User: What is the target?

Expert: It is hemerythrin subunit 2, an oxygen-carrying iron protein from an annelid.

User: Here are the sequences. Where does this antibody Fv sit?

Target: MGFPIPDPYVWDPSFRIFYSIIDDEHKTLFNGIFHLGHDDSADNLAELRRCTGKHFLNEQVLMQDSQYAGYAEHVRAHDGFIHQLDNWHGDVKWAKNWLVNHIKTIDFKYKGKI

Starting Fv: VH: DVQLQESGPSLVKPSQTLSLTCSVTGDSITSSLYSWIRKFPGNRLEYMGYVSFSGKTVYNPSLKSRISITRDTSKNQYYLDLNSVTTEDTATYYCANDILQYWGQGTLVTVSA VL: DIVLTQSPATLSVTPGNSVSLSCRASQSVLVSLHWYQQKSHESPRLLIKYASFRESGIPSRFRGRGRGTRFRLSINSVETEDFGMYFCQQAYRRPYTFGGGTKLEIK

Modelled complex:
Amino acid sequence: MGFPIPDPYVWDPSFRIFYSIIDDEHKTLFNGIFHLGHDDSADNLAELRRCTGKHFLNEQVLMQDSQYAGYAEHVRAHDGFIHQLDNWHGDVKWAKNWLVNHIKTIDFKYKGKI
Amino acid sequence: DVQLQESGPSLVKPSQTLSLTCSVTGDSITSSLYSWIRKFPGNRLEYMGYVSFSGKTVYNPSLKSRISITRDTSKNQYYLDLNSVTTEDTATYYCANDILQYWGQGTLVTVSA
Amino acid sequence: DIVLTQSPATLSVTPGNSVSLSCRASQSVLVSLHWYQQKSHESPRLLIKYASFRESGIPSRFRGRGRGTRFRLSINSVETEDFGMYFCQQAYRRPYTFGGGTKLEIK
Repeated sequence: MGFPIPDPYVWDPSFRIFYSIIDDEHKTLFNGIFHLGHDDSADNLAELRRCTGKHFLNEQVLMQDSQYAGYAEHVRAHDGFIHQLDNWHGDVKWAKNWLVNHIKTIDFKYKGKI
Repeated sequence: DVQLQESGPSLVKPSQTLSLTCSVTGDSITSSLYSWIRKFPGNRLEYMGYVSFSGKTVYNPSLKSRISITRDTSKNQYYLDLNSVTTEDTATYYCANDILQYWGQGTLVTVSA
Repeated sequence: DIVLTQSPATLSVTPGNSVSLSCRASQSVLVSLHWYQQKSHESPRLLIKYASFRESGIPSRFRGRGRGTRFRLSINSVETEDFGMYFCQQAYRRPYTFGGGTKLEIK
């Protein structure tokens, strides 16, 4: 994990992908992880799951619409995060790192292509 | 809360165009993906197509060039046109948003001579 | 097209008992599989997205699991309001497709 983790854990312009729907949804994921880090409650986990599901569905539609060559690899990365949320054990540091690295490595690959 | 409501004729003659309207409240139709789904007699569901956030449309290939989905952002409505209908197009038609989170009540359209 | 095969077609159950519904995909959809309930004279209702994520307001007795080609929806201690049709749907590869449904009915 080679990317700095924001403190406070908030989206900033270094994460911008320049697809407004996606950038807005990334902000909701930062917010969801931030709140889960302060209160590891069932309600906050459910909210993060909701935001995650919505974001991954919309991102997958954009990748499918553009016939993005990295689609299957990208969906497998999403599957990994979904699996961790489904087996949640309170590892907020892992979730913070995952999102930062996912955006800056895997999501950045589709810039200009979807 | 997001609400969707289908409107249009309940009876269409073969070879005509089936035209339906979905009126959306509680969300902007440019902020979500909006779909048309139909349910045939016998409980078979078919995903017909969608209009995405940017206005791009995608259709089920089984409907080929017969289907058109359009939108009017000033009215917050989107539309289904299905050309050259046959009795096999008789179904309940639903509009829905995103990956089918909110659904309209559905409208039965009968295609009969 | 990805074919989703649901089994059984009909499942009769006494309220209070638990059931499990199956959905099998003709090729992998990873976890891009969603579950819907449709009661008589109602629109479909999203229960679970991404195989396991319960939608807001869905009771915890509904649980989804699976990945790849095999998926199950479990209903623990079935209640009378649970009777109706259940459909799975994939959104991994276009065209998006639905399963043929399982009718859950009172025994």

Expert: It lies across a helical face, mostly between R49 and D86. Numbering is sequential along each chain; binder residues carry VH or VL, and unlabelled ones belong to the target. All structures and effects here come from computation, and none has been checked by experiment. Each mutant is built on and compared with the incumbent, the best design so far.

User: What do VH L33->F, VH V58->I and VL R94->L do?

Expert: VH L33 rests on V61, VH V58 grazes D65, and VL R94 hydrogen-bonds to Q64's backbone and salt-bridges D65. The modelled interaction gets much weaker, with no reliable placement. Losing the charge pair may contribute.

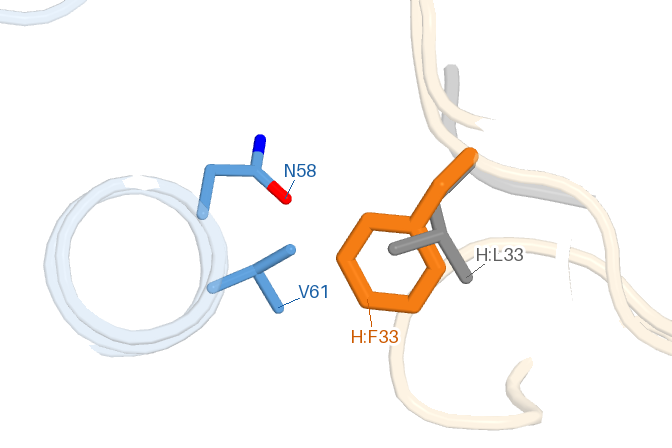
VH L33->F near N58 and V61, overlaid on the incumbent's pose, with the old side chain gray, the new orange and target residues blue. Each close-up shows one of several predicted models, with close polar atoms joined by dashes; the description keeps to bonds found in a majority of the models.

User: And VH S52->N with VL F53->W?

Expert: VH S52 hardly reaches D65, while VL F53 lies against R49, I82 and L85. The pair is predicted to be beneficial and becomes the incumbent. The asparagine hydrogen-bonds to D65; the tryptophan adds T52, D86 and a bond to I82's backbone. Both seem to profit from longer reach, though their shares are unknown.

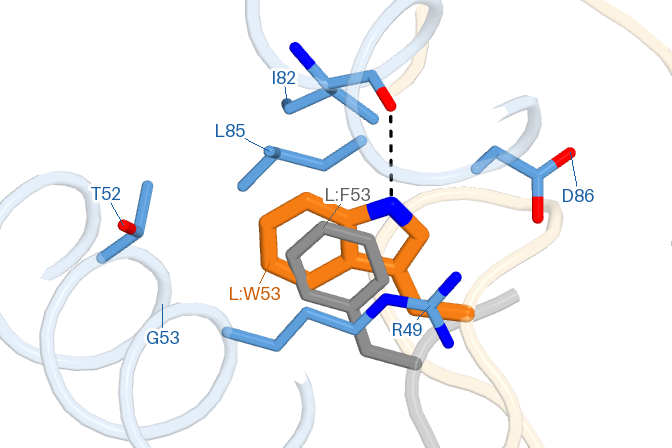
VL F53->W among R49, T52, I82, L85 and D86.

User: What about VH F53->H, VH I99->K, VL S52->T and VL Y92->D?

Expert: VH F53 covers I21, N58 and L62, VH I99 touches L57, VL S52 bonds to D86, and VL Y92 leans on Y71 and V75. The set is predicted to be very harmful, and the pose becomes uncertain. Polar and charged groups probably suit those hydrophobic patches poorly.

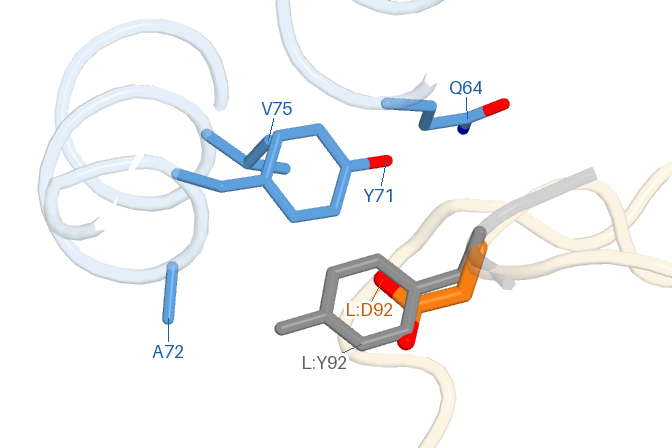
VL Y92->D near Y71 and V75, overlaid on the incumbent's pose.

User: How do VH D98->E and VH I99->L fare?

Expert: Both original residues touch L57, and the aspartate salt-bridges K54. The change is predicted to diminish binding. Those contacts survive, but hydrogen bonds from VH S32 to K54 and from the VL A91 and VL Y92 backbones to Q64 disappear, suggesting a small shift in seating.

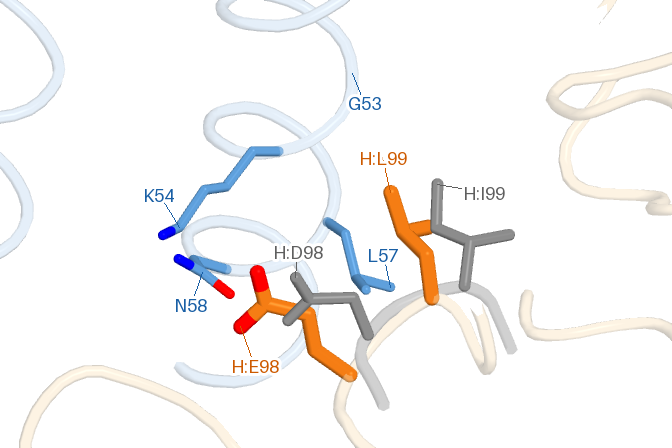
VH D98->E and VH I99->L beside K54 and L57.

User: What happens with VH L33->R and VL R94->Y?

Expert: The leucine sits on L57 and V61; the arginine holds Q64 and D65. The modelled interaction gets far weaker, so the incumbent stays. VH R33 keeps only V61, and VL Y94 finds no stable partner. A charge has likely moved from where it pairs well to where it faces hydrocarbon.

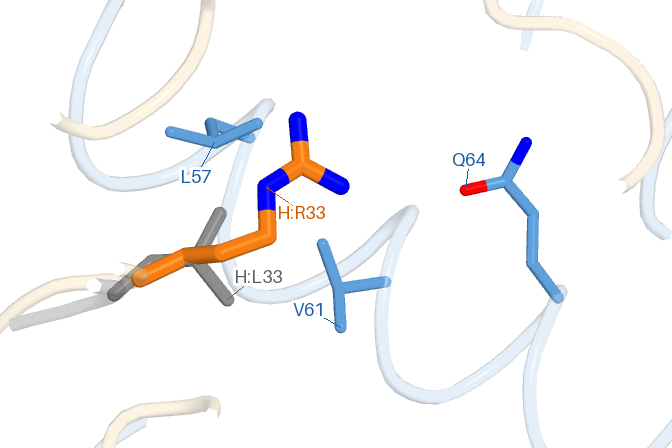
VH L33->R near L57, V61 and Q64.

User: And VH D98->Y, VL Y92->F and VL R94->L?

Expert: VH D98 pairs with K54, VL Y92 covers Y71 and V75, and VL R94 pairs with D65. Together they are predicted to be strongly deleterious. VL F92 preserves the contacts, and VH Y98 settles on L57 and V61, but the salt bridges vanish, the likelier cause.

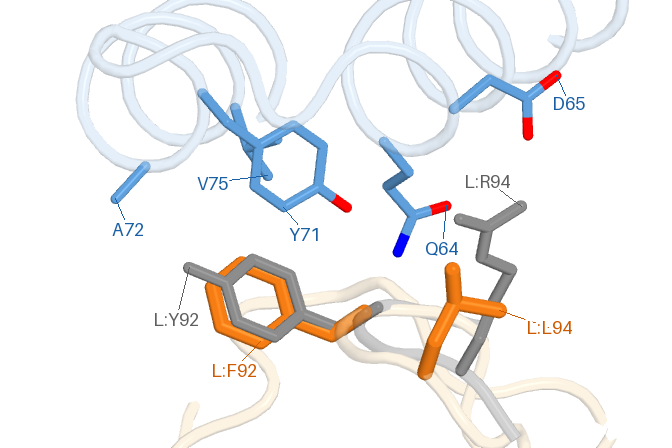
VL Y92->F and VL R94->L near Q64, D65, Y71 and V75.

User: What of VH S31->L, VH L33->Y, VH D98->Q and VL R94->Q?

Expert: VH S31's backbone bonds to K54, VH L33 meets L57 and V61, and the charged residues pair with K54 and D65. This is predicted to diminish binding sharply, leaving no trustworthy structure. Glutamine presumably cannot stand in for either charge.

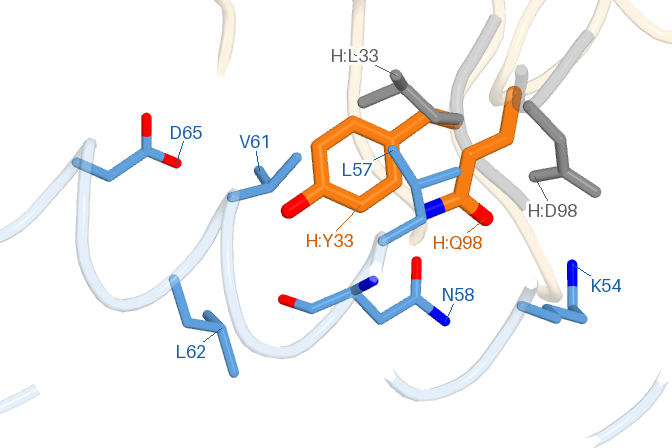
VH D98->Q and VH L33->Y near K54, L57 and V61, overlaid on the incumbent's pose.

User: How about VH S31->R, VH L33->F, VH N52->T and VL L30->E?

Expert: In order, the originals contact K54, L57 and V61, D65, and V75 and R76. The mutant is predicted to be harmful. VH R31 gains a salt bridge to D24 and VL E30 one to R76, but VH T52 loses the D65 bond and VH F33 trades L57 for N58. Peripheral charge pairs apparently fail to compensate.

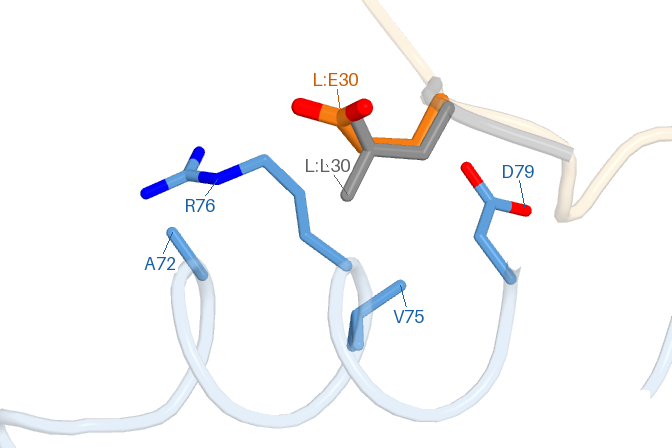
VL L30->E beside V75, R76 and D79.

User: What do VL V31->S, VL S32->N and VL Y92->F do?

Expert: The valine presses against D79, the serine bonds to Q60, and the tyrosine lies on Y71 and V75. The modelled interaction gets stronger, making this the incumbent. VL S31 hydrogen-bonds to D79 through side chain and backbone, VL N32 keeps Q60, and VL F92 keeps the packing. Giving a carboxylate a polar partner is a plausible reason.

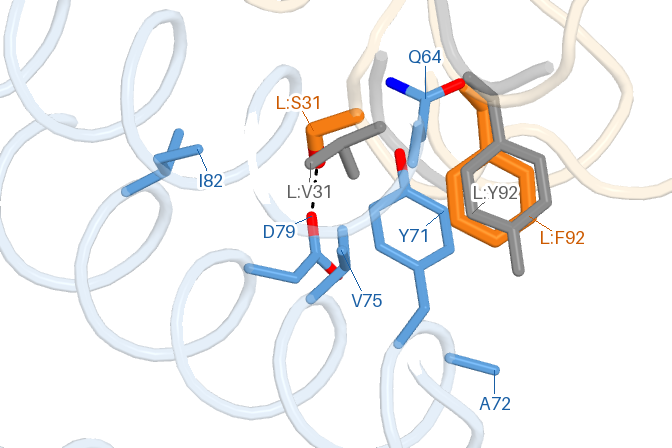
VL Y92->F and VL V31->S near Y71, V75 and D79.

User: And VH S31->G, VH K56->Y and VL W53->V?

Expert: VH S31 bonds to K54, VH K56 to D65's backbone, and VL W53 spans the patch around I82 and L85. These substitutions are predicted to be highly deleterious. The glycine keeps its bond, the tyrosine only rests on D65, and the valine merely brushes R49 and D86. Nearby bonds to D79 and Q60 also go, so the big ring may steady that whole side.

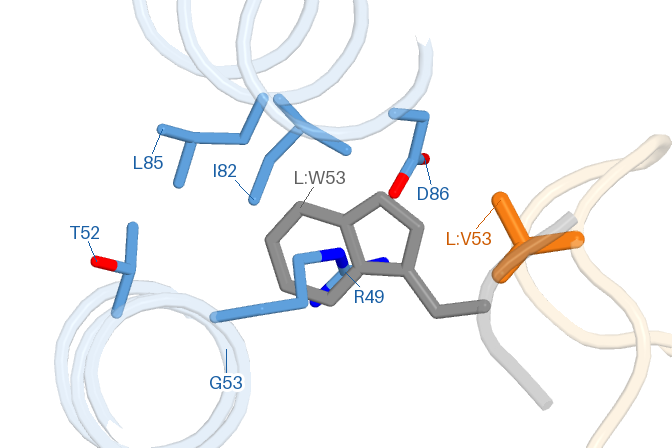
VL W53->V near R49, I82, L85 and D86.

User: What about VH I99->L with VL F92->A?

Expert: The isoleucine touches L57, and the phenylalanine covers Y71 and V75. The modelled interaction gets weaker. The leucine still reaches L57, while the alanine makes backbone bonds but no packing. The missing ring probably matters, although VH L99 also appears in an earlier weakened mutant.

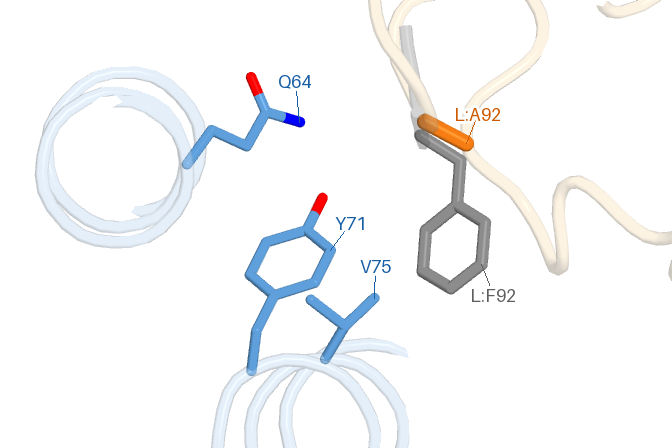
VL F92->A near Q64, Y71 and V75.

User: How do VH Y50->G and VH K56->R fare?

Expert: The tyrosine lies on V61 and bonds to D65, whose backbone the lysine holds. The pair is predicted to be neutral, and the incumbent stays. The glycine loses contact, but the arginine bonds to S66, while VH N52 and VH V58 close on V61 and D65, perhaps offsetting the loss.

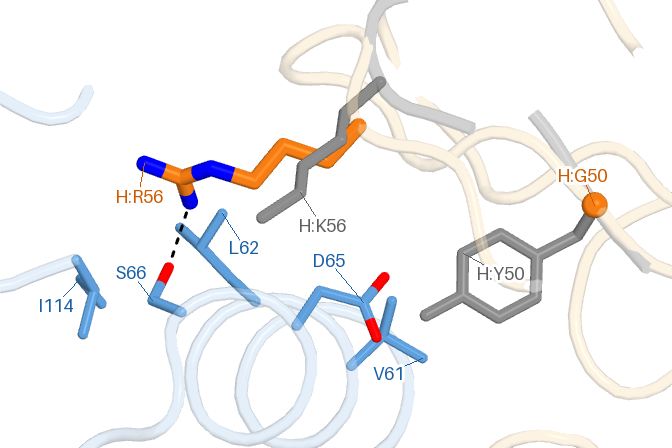
VH K56->R and VH Y50->G near V61, D65 and S66.

User: And VH L33->I, VH N52->D, VL K49->R and VL R94->Q?

Expert: VH L33 meets L57 and V61, VL K49 skims R50, and VH N52 and VL R94 both engage D65. A large drop in binding is predicted, and no dependable pose emerges. Adding an acid beside D65 while removing its positive partner is likely unfavorable.

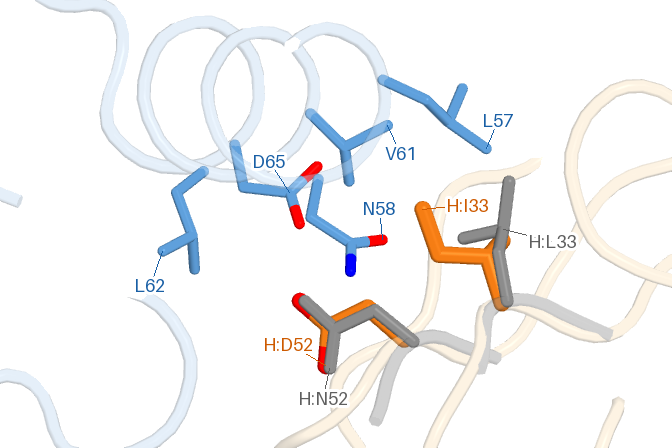
VH L33->I and VH N52->D near L57, V61 and D65, overlaid on the incumbent's pose.

User: What of VH Y50->F, VL Y50->M, VL F92->T and VL R94->H?

Expert: VH Y50 and VL R94 hold D65, VL Y50 bonds to the G53 and L57 backbones, and VL F92 covers Y71 and V75. The combination is predicted to be severely harmful. Those bonds and that packing are lost, with the methionine retaining only I82. The damage is too widespread to assign to one substitution.

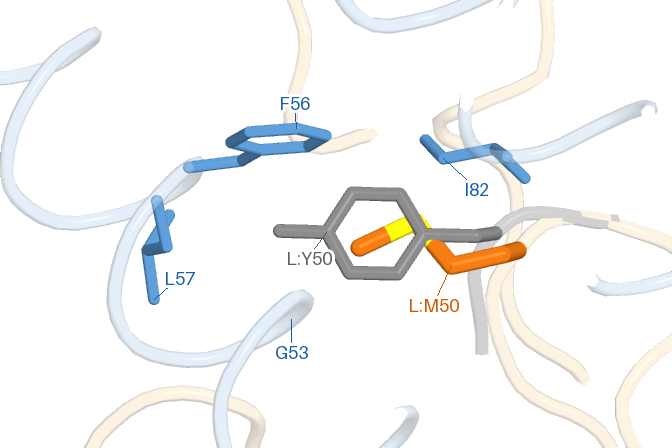
VL Y50->M among G53, F56, L57 and I82.

User: What happens with VH S32->G, VH F53->L, VL F92->Y and VL R94->K?

Expert: VH S32 bonds to K54, VH F53 covers I21, N58 and L62, VL F92 lies on Y71 and V75, and VL R94 pairs with D65. This mutant is predicted to boost binding and takes over as incumbent. The glycine gives up its bond, but the packing and salt bridge persist. New bonds join VH S31 to N58, VH K56 to S66 and VL Y92 to Q64, hinting at a better overall fit.

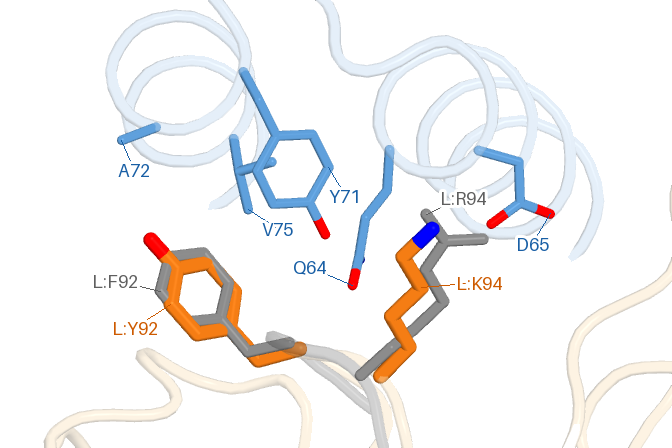
VL F92->Y and VL R94->K near Q64, D65, Y71 and V75.

User: And VH N52->K, VL L30->D and VL K49->Q?

Expert: The asparagine touches V61 and bonds to D65, the leucine lies across V75, R76 and D79, and the lysine grazes R50. The modelled interaction gets much weaker. VH K52 salt-bridges D65, but VL D30 loses its packing and VH S31 its bonds. An acid near D79 and a bulkier residue near D65 could both disturb the seating.

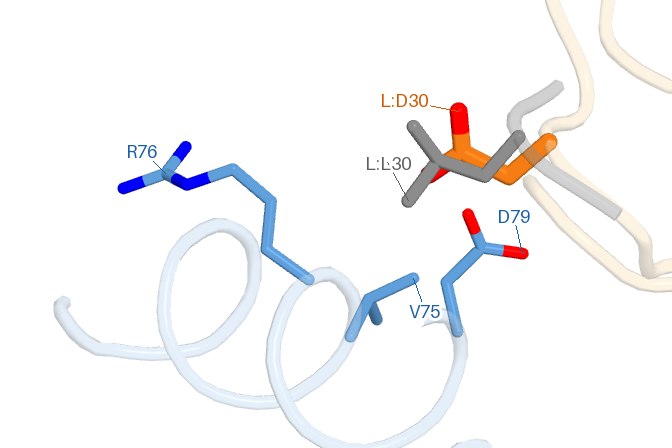
VL L30->D beside V75, R76 and D79.

User: How about VH L53->F, VL L30->Q, VL Y50->H and VL K94->D?

Expert: VH L53 covers I21, N58 and L62, VL L30 rests on V75, R76 and D79, VL Y50 bonds to G53, and VL K94 pairs with D65. The set is predicted to be deleterious. The phenylalanine packs similarly and the glutamine bonds to the A72 and R76 backbones, but the histidine loses G53 and the aspartate probably repels D65.

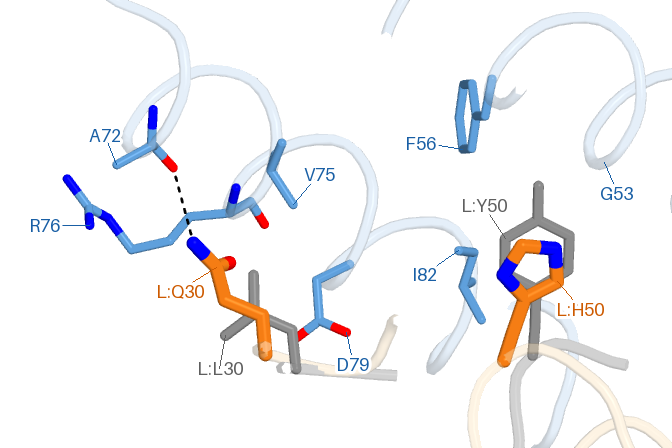
VL L30->Q and VL Y50->H near G53, A72, V75, R76 and I82.

User: What do VH T30->L, VH L33->W, VH K56->E and VL Y50->F do?

Expert: VH T30 brushes I21, VH L33 sits on L57 and V61, VH K56 bonds to S66, and VL Y50 to G53. They are predicted to diminish binding greatly. The new rings still pack, but the S66 and G53 bonds go, and VH E56 lands close to D65, where like charges presumably repel.

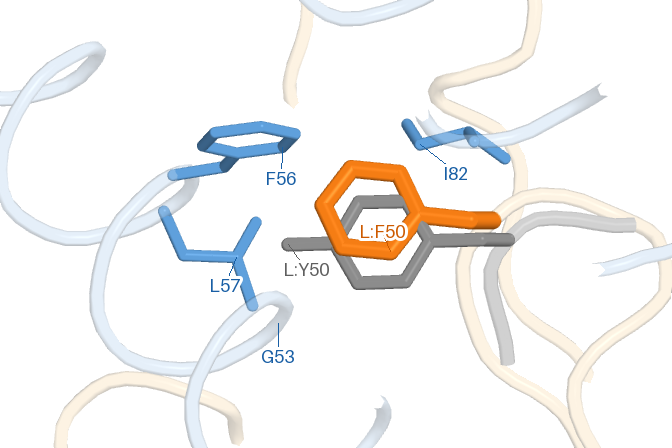
VL Y50->F among G53, F56, L57 and I82.

User: Which design comes out best, and what does this target want?

Expert: The best is the incumbent, with a confidently modelled interface and far stronger predicted binding than the start. It carries VH S32->G, VH S52->N, VH F53->L, VL V31->S, VL S32->N, VL F53->W and VL R94->K.

Final Fv: VH: DVQLQESGPSLVKPSQTLSLTCSVTGDSITSGLYSWIRKFPGNRLEYMGYVNLSGKTVYNPSLKSRISITRDTSKNQYYLDLNSVTTEDTATYYCANDILQYWGQGTLVTVSA VL: DIVLTQSPATLSVTPGNSVSLSCRASQSVLSNLHWYQQKSHESPRLLIKYASWRESGIPSRFRGRGRGTRFRLSINSVETEDFGMYFCQQAYRKPYTFGGGTKLEIK

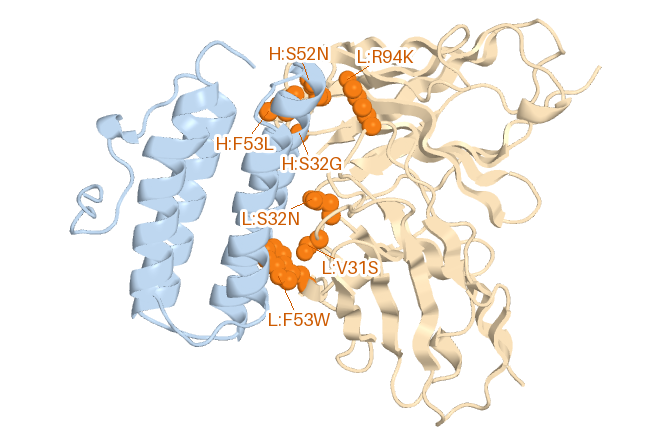
The final complex, with the target pale blue, the binder pale orange and side chains that differ from the start as orange spheres.

The predictions favor a positive residue at VL 94 and asparagine at VH 52 for D65, aspartate at VH 98 for K54, and serine at VL 31 for D79. For packing, they favor tryptophan at VL 53 over I82 and L85, an aromatic at VL 92 on Y71 and V75, and tyrosine at VL 50 against G53. Leucine suits VH 33 on L57 and V61, VH 53 on I21 and L62, and VL 30 on V75. They disfavor acids near D65, loss of the charge pairs, and shrinking the VL rings. Because substitutions always come in groups, each preference remains an inference.